# Substitutions in a nanobody against a YlxR domain-containing protein

The target was a YlxR domain-containing protein from Calidithermus.

Target sequence: MKPKHVPERMCVACRRRRPKRELLRIVLTSEGPVIDPTGKKPGRGAYVCPDEAECWAEKKLRRFAGAKAATLSQALFTLLGPAVSEKPSS

Starting nanobody, numbered sequentially along the chain: EVQLQASGGGLVQAGGSLRLSCAASGRTSSTFYTAWFRQAPGKEREFVTAIHLIFGITSYTDSVKGRFTISRDNAKNTVYLEMNSLKPEDTAVYYCATSKYFGTDDLVSPDDYDYWGQGTQVTVSS

Predicted structure:
């Protein structure tokens, strides 16, 4: 049976499209980007690969997070790093 | 791909305890949920319990609540199922399965899981 509609989103870092259920949601708040594991926080959402450490690099996140990219990068490595390989260099 | 090895099954008297293990290998960095399902002879595979490997959120089917505990050791890529107060009705082949799903919702359907282990037999005698 063909799936009729699988919601997909683009990872803000690598720009590849993946099923939304496989991605980690990030919400832009007035204080910067915040990781949203439930998907229920109000606000404009963006998505990032939780399984690709390259996608957590500050450089890859700068277009999305601006000045907060370093903070977001560190939060992602802290959350996901033990489950995936190397931490970022800084 | 991910390979799963379920182990720890055996024969035990009613009221006894067992600990199952589900060891994962291969591309485990893309799987974030692990569940145990079980299948008794002539029955459909049914959900038992699941754990989110990042957030540690667990869920249990009602018939095992208070008796079974799922846990994880991420350093060993292993998920455990502690089964206490076992009943003859718990007799089944126990399968572990993993999913690429990252959200924190319940994943109780076999269709939500991408990779499956071969299973381990649990037999509870009266």
């Amino acid at each position: 049976m063909k799936p009729k509609h699988v919601p997909e989103r683009m990872c803000v870092a690598c720009r590849r499209r993946r099923p939304k259920r496989e991605l980690l949601r990030i919400v832009l708040t007035s204080e910067g980007p915040v990781i949203d594991p439930t998907g229920k926080k109000p606000g404009r959402g963006a998505y990032v690969c939780p399984d690709e450490a390259e996608c957590w690099a500050e450089k890859k996140l700068r277009r999305f997070a601006g000045a907060k990219a370093a903070t977001l990068s560190q939060a992602l490595f802290t959350l996901l790093g033990p489950a995936v390989s190397e931490k970022p260099s800084s | 791909e991910v390979q799963l090895q379920a182990s720890g099954g055996g024969l035990v008297q009613a009221g006894g305890s067992l600990r199952l293990s589900c060891a994962a290998s291969g591309r485990t960095s893309s799987t974030f949920y692990t569940a145990w399902f079980r299948q008794a002879p002539g029955k459909e595979r049914e959900f038992v319990t699941a754990i989110h490997l990042i957030f540690g959120i667990t869920s249990y089917t009602d018939s095992v609540k208070g008796r079974f505990t799922i846990s994880r050791d991420n350093a060993k890529n292993t998920v455990y199922l502690e089964m206490n107060s076992l009943k003859p009705e718990d007799t089944a082949v126990y399968y572990c399965a993993t999913s690429k799903y990252f959200g924190t919702d319940d994943l109780v359907s076999p269709d939500d899981y991408d990779y499956w282990g071969q299973g381990t037999q649990v037999t509870v005698s009266s």

All structures and binding outcomes described here were computed predictions, not measurements.

1. The first mutant changed Y to L at position 101 and G to T at position 103, both in CDR3. It ranked far higher than the starting design and became the incumbent. L101 lay against the target's R21, as the tyrosine had. G103 had only grazed R21 and P37 of the target, whereas T103 rested on R21 and formed a main-chain hydrogen bond with it. The binder's D112 also gained a salt bridge to R21, while its S30 lost a hydrogen bond to target D51 and its K100 drew back from target E22. A fuller grip on R21 probably outweighed those losses, though neither substitution could be credited alone.

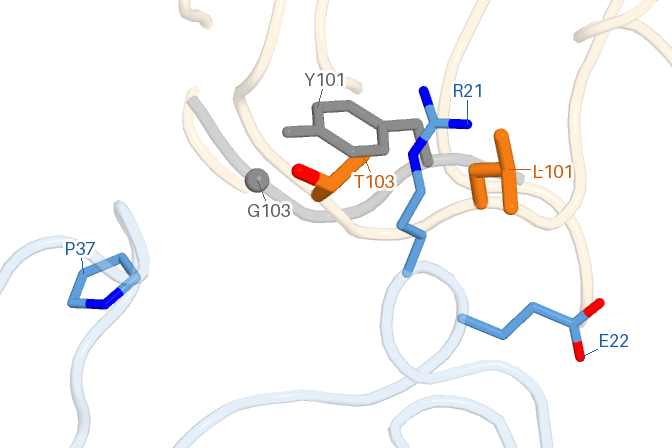
Y to L at position 101 and G to T at position 103, with old side chains in gray, new ones in orange and target residues R21, E22 and P37 in blue. Each close-up shows one of several predicted models, with close polar atoms joined by dashes; only those that persist from model to model count as bonds in the text.

2. Changing T to I at position 103 and D to I at position 111, both in CDR3, left the ranking about level, and the incumbent stayed. I103 kept both the backbone hydrogen bond and the packing with target R21, which suggested that the threonine hydroxyl was dispensable. Position 111 went from no lasting contact to a faint one with target M1.

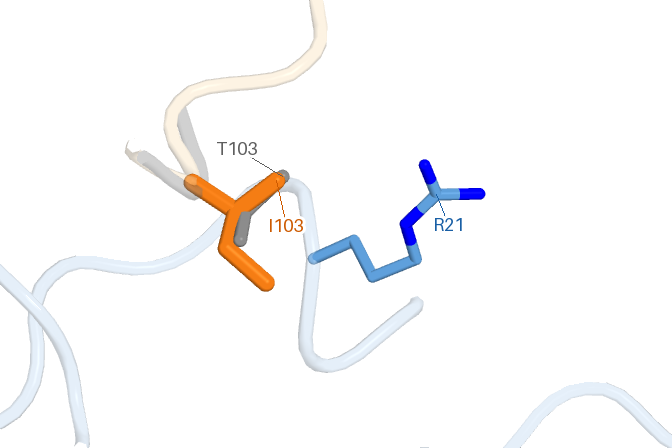
T to I at position 103, beside target R21.

3. F to H at position 102, with T to D at position 104, was predicted to weaken binding greatly. In the incumbent's CDR3, F102 made a backbone hydrogen bond to target R21 and sat among target E22, L23, L24, P50 and L80. T104 lay against target T38 and hydrogen-bonded to its backbone. The mutant could not be placed reliably on the target. A polar ring in a largely hydrophobic pocket was a plausible cause, but so was the new charge near T38.

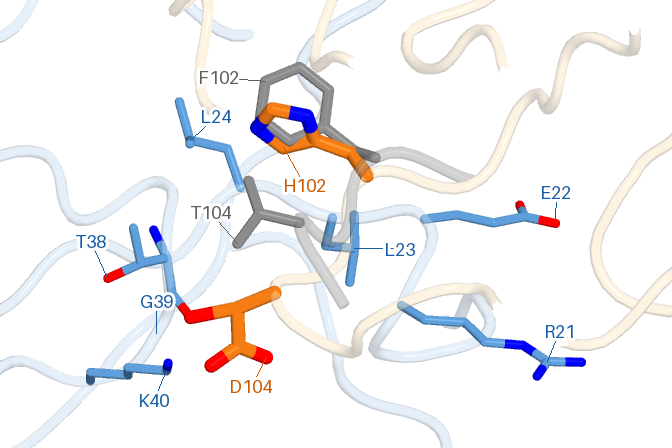
F to H at position 102 and T to D at position 104, with target R21 to L24 and T38 to K40.

4. The next mutant combined S to E at position 30 in CDR1 with L to D at position 101, and it ranked far lower. S30 had brushed target D51 and L101 had leaned on target R21, but the mutant gave no dependable binding mode. E30 may have been repelled by D51. Aspartate at 101, although opposite in charge to the arginine, would also have offered little nonpolar surface to lie against it.

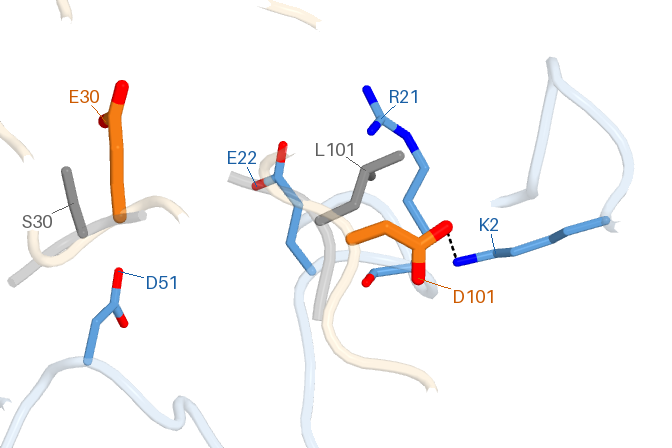
L to D at position 101 and S to E at position 30, with target K2, R21, E22 and D51.

5. Predicted binding weakened sharply with T to N at position 103 and L to N at position 107, both in CDR3. N103 preserved the contacts with target R21 and added a hydrogen bond to the backbone of target G39. However, N107 lost the leucine's light touch on R21, and the binder moved on the target. The extra hydrogen bond evidently did not compensate, perhaps because both substitutions made the surroundings of R21 more polar.

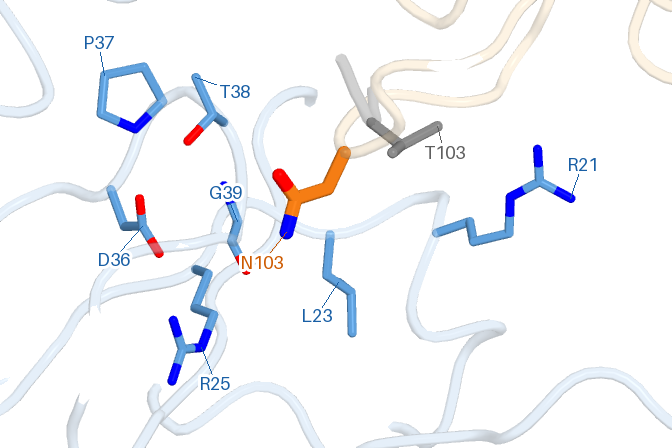
T to N at position 103, with target R21, L23, R25 and D36 to G39.

6. With S to T at position 29 in CDR1 and K to F at position 100 in CDR3, the design ranked far lower. Both original residues were peripheral, S29 just reaching target D51 and K100 just reaching target E22, yet no credible complex emerged. Removing a positive charge near E22 may have mattered, but such slight contacts did not explain so large a drop.

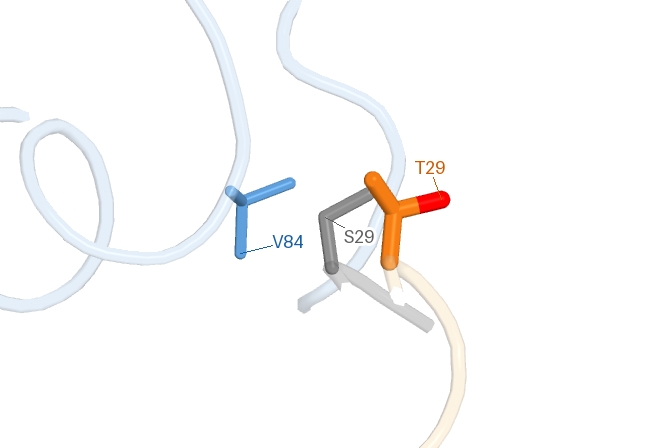
S to T at position 29, with target V84.

7. A single substitution, L to E at position 107, was predicted to weaken binding severely. The leucine had only skimmed target R21, and the glutamate made no persistent contact, so no salt bridge came of placing an acid nearby. Both polar replacements at 107 had now appeared in much poorer mutants. The leucine may have supported the conformation of CDR3, a role its target contacts would not reveal.

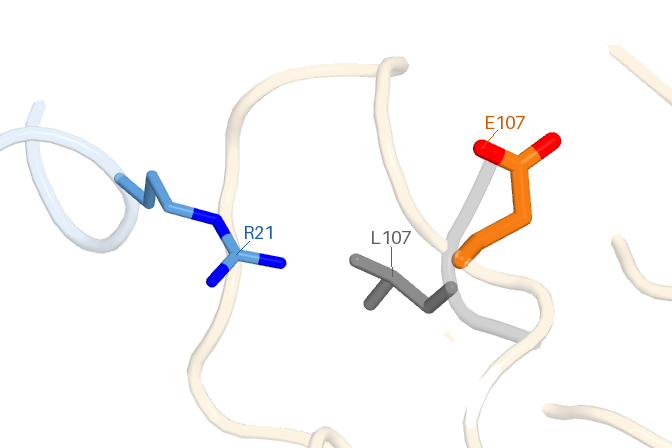
L to E at position 107, with target R21.

8. I to W at position 54 in CDR2, together with T to N at position 104, ranked far lower. I54 had nestled against the target's helical residues L79 and L80, and T104 had held target T38 through packing and a hydrogen bond. The mutant's position was too uncertain to assign contacts. Tryptophan may have been too bulky against the helix, although losing the threonine could equally have been responsible.

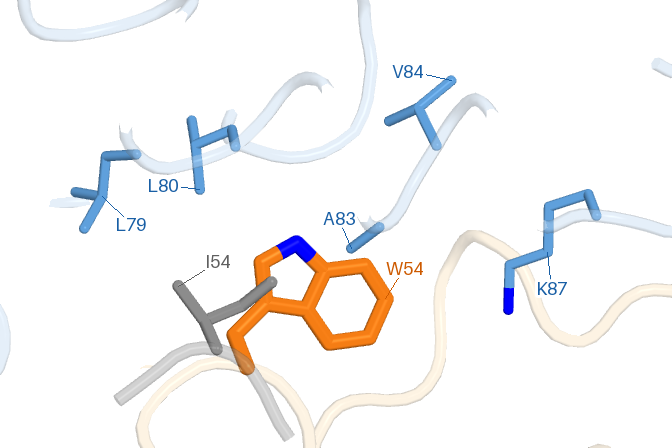
I to W at position 54, with target L79, L80, A83, V84 and K87.

9. The pairing of F to Y at position 102 with D to E at position 111 also ranked far lower, and it yielded no trustworthy placement. D111 had made no stable contact with the target, so suspicion fell mainly on position 102. Tyrosine would have brought a hydroxyl into the pocket lined by target L23, L24, P50 and L80, where it might have lacked room or a hydrogen-bonding partner.

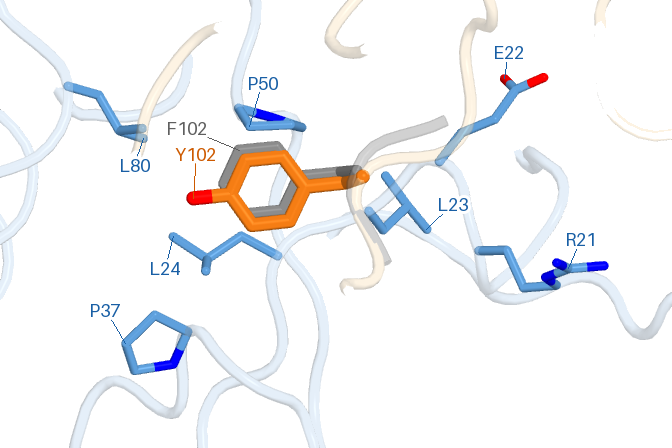
F to Y at position 102, with target R21 to L24, P37, P50 and L80.

10. On its own, D to G at position 112 in CDR3 was predicted to weaken binding. The salt bridge to target R21 disappeared, and glycine put nothing in its place. The binder's K100 settled against target E22, but this did not make up the difference. The ion pair therefore seemed useful, although added loop flexibility could have contributed to the loss.

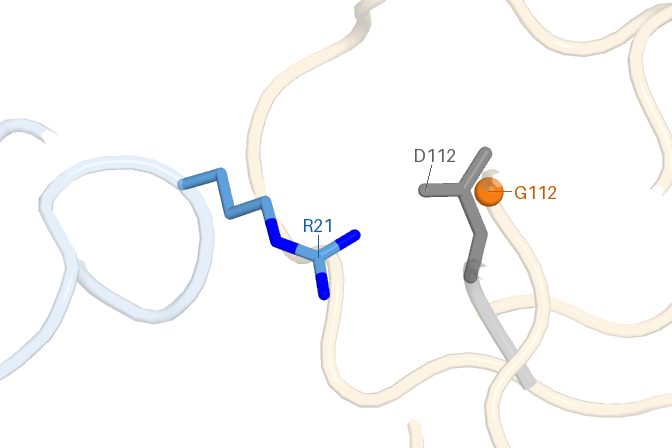
D to G at position 112, with target R21.

11. A mutant carrying F to Y at position 55 in CDR2 and F to M at position 102 ranked lower. Y55 met target P37 and L79, as the phenylalanine had. M102 retained the backbone bond to target R21 and most of the pocket contacts, but no longer reached target L80. The binder shifted, and its T103 lost its packing against R21. Methionine appeared better tolerated than the more polar rings, while perhaps filling the pocket less well than phenylalanine.

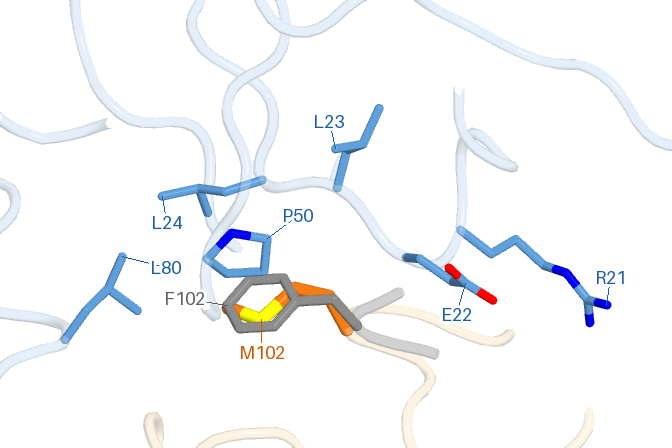
F to M at position 102, with target R21 to L24, P50 and L80.

12. F to I at position 55, made alone, was predicted to strengthen binding, and this mutant became the incumbent. I55 stayed on target P37 but gave up target L79. The binder repositioned, and its F102 lost contact with target L23. These losses did not explain the gain, though the smaller side chain may have let the loops seat more comfortably.

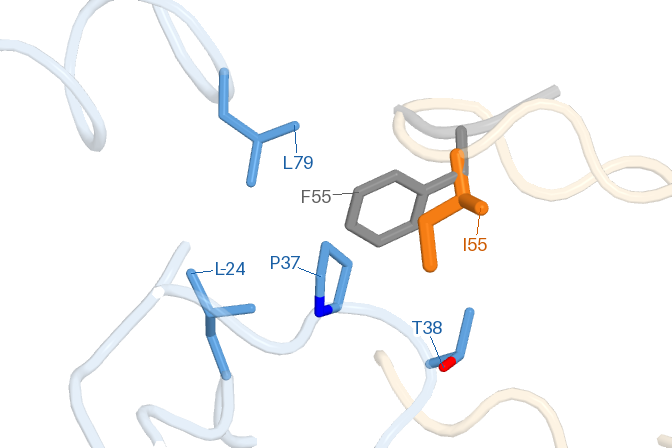
F to I at position 55, with target L24, P37, T38 and L79.

13. S to T at position 29 and L to H at position 101 together ranked far lower than the new incumbent. T29 remained at the fringe of target D51, and H101 still lay on target R21. As the binder moved, its F102 traded target E22 for P37, and its K100 picked up E22. Histidine may have been a poorer partner for the arginine than leucine, but T29 had now featured in two large drops and could not be excluded.

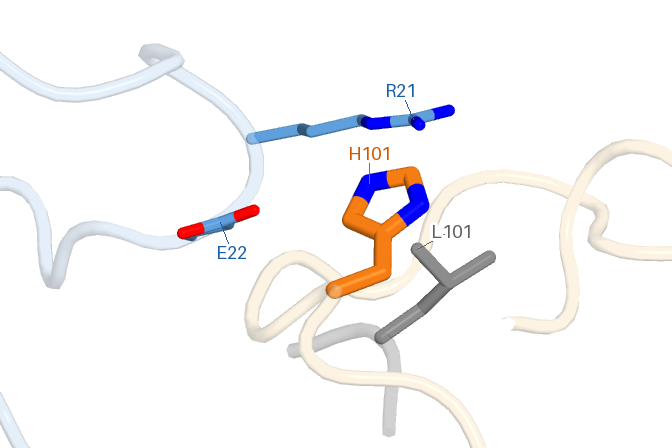
L to H at position 101, with target R21 and E22.

14. Changing S to V at position 29 and I to T at position 55 weakened predicted binding. V29 kept a marginal contact with target D51, and T55 remained on target P37, which the binder's F102 now also reached. The contacts offered little explanation. Threonine may have suited the nonpolar proline ring less well, or a branched residue at 29 may have constrained CDR1.

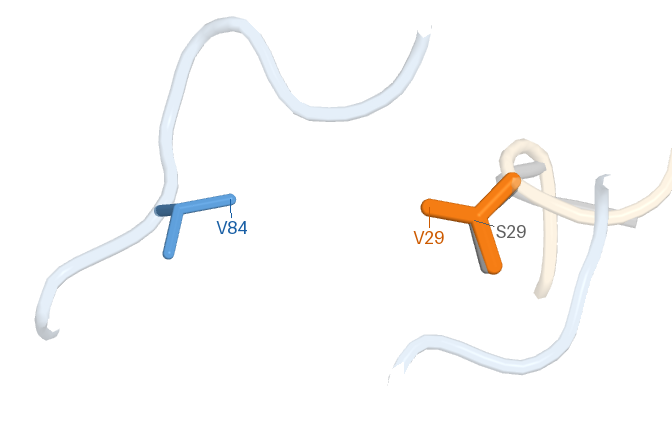
S to V at position 29, with target V84.

15. Two CDR1 substitutions, S to G at position 29 and Y to N at position 33, gave a mutant that ranked higher and took over as the incumbent. G29 kept the glancing contact with target D51 and added another with target A83. Position 33 had no sustained target contact before or after. A change in loop shape or freedom seemed likelier than a direct interaction, and either substitution could have supplied it.

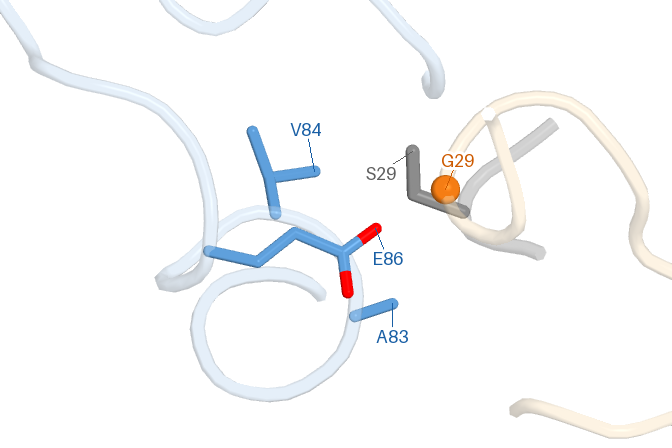
S to G at position 29, with target A83, V84 and E86.

16. F to I at position 32 in CDR1, with S to T at position 109 in CDR3, was predicted to weaken binding greatly. F32 had covered target P50 and D51, whereas I32 held neither, and the binder's T104 also came away from target T38. Position 109 stayed off the target in both forms, making loss of the aromatic ring the likelier cause.

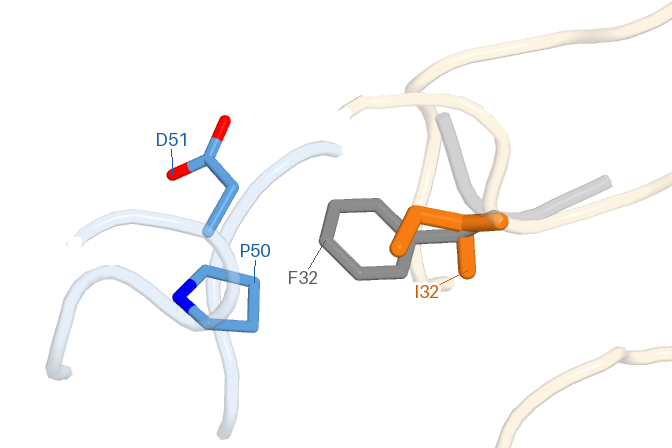
F to I at position 32, with target P50 and D51.

17. The mutant with F to R at position 32 and T to L at position 104 ranked far lower. R32 found no lasting partner, despite the acidic target D51 beside the old ring, and L104 left target T38 for a slight contact with P37. In the shifted complex, the binder's I55 reached target L79 and its I57 met target P37 and T38. Meanwhile, its R27 lost a salt bridge to target E52 and its I54 left target L79 and L80. The new contacts apparently could not replace the original set.

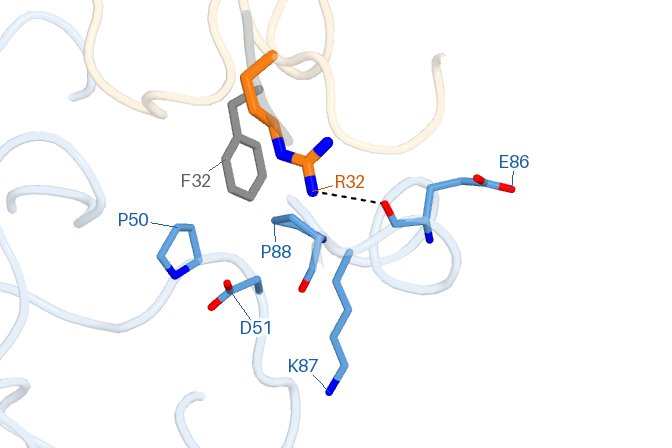
F to R at position 32, with target P50, D51 and E86 to P88.

18. S to W at position 109 made essentially no difference to the ranking, so the incumbent was retained. Neither side chain engaged the target consistently. The position probably faced away from the interface, leaving room for even a large ring.

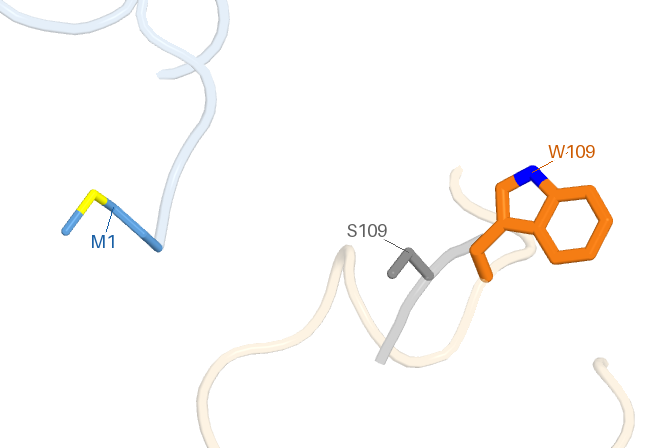
S to W at position 109, with target M1.

19. After L to I at position 101, predicted binding was about unchanged, and the leucine stayed. I101 rested on target R21 as before, while the binder's K100 gained contact with target E22 and its T104 lost target T38. Either aliphatic isomer seemed adequate beside the arginine.

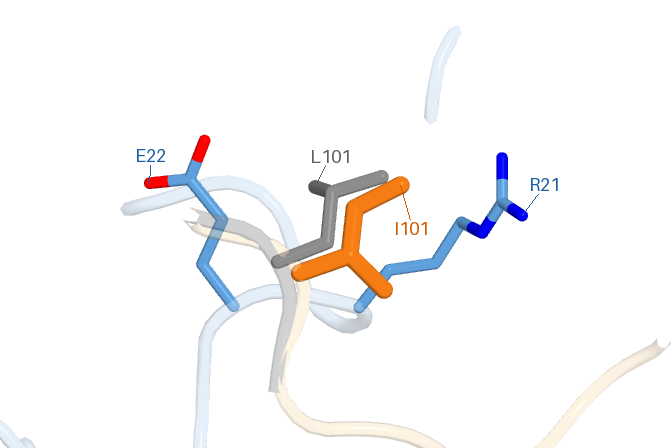
L to I at position 101, with target R21 and E22.

The best design overall was mutant 15, which ranked far higher than the start and had a confidently predicted interface. It carried S to G at position 29, Y to N at position 33, F to I at position 55, Y to L at position 101 and G to T at position 103.

Final sequence: EVQLQASGGGLVQAGGSLRLSCAASGRTGSTFNTAWFRQAPGKEREFVTAIHLIIGITSYTDSVKGRFTISRDNAKNTVYLEMNSLKPEDTAVYYCATSKLFTTDDLVSPDDYDYWGQGTQVTVSS

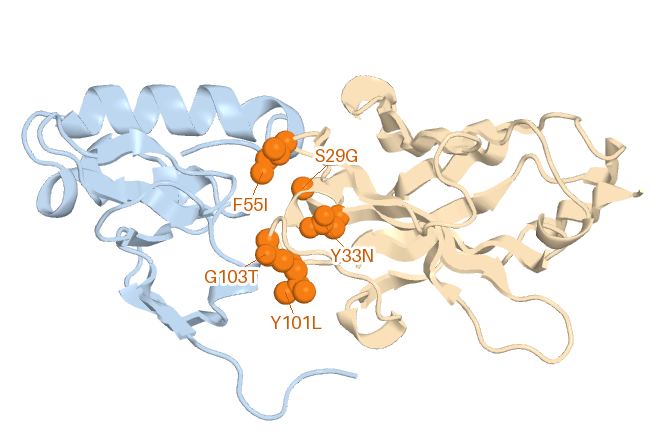
The whole final complex, with the target in pale blue, the binder in pale orange and the side chains that differ from the start as orange spheres.

The predictions favored a binder whose CDR3 gripped target R21 and filled the hydrophobic pocket beside it. Binder positions 102 and 103 made backbone hydrogen bonds to R21, leucine or isoleucine at 101 and threonine or isoleucine at 103 lay against it, and D112 paired with its charge. Phenylalanine at 102 was the preferred occupant of the pocket formed by target L23, L24, P50 and L80.

Around that core, the favored design placed an aromatic F32 on target P50 and D51, an aliphatic I54 on target L79 and L80, and a compact, nonpolar I55 on target P37. Its T104 met target T38 and its R27 paired with target E52. L107 was worth keeping despite little direct contact, and G29 and N33 were favored as a pair.

The predictions argued against removing the acid at 112 or adding one at 107. With less certainty, because the substitutions came in pairs, they also disfavored replacing F32, F102 or T104, putting aspartate or histidine at 101, and putting a branched residue at 29. Charges introduced near an oppositely charged target residue brought no predicted benefit when they displaced a hydrophobic side chain.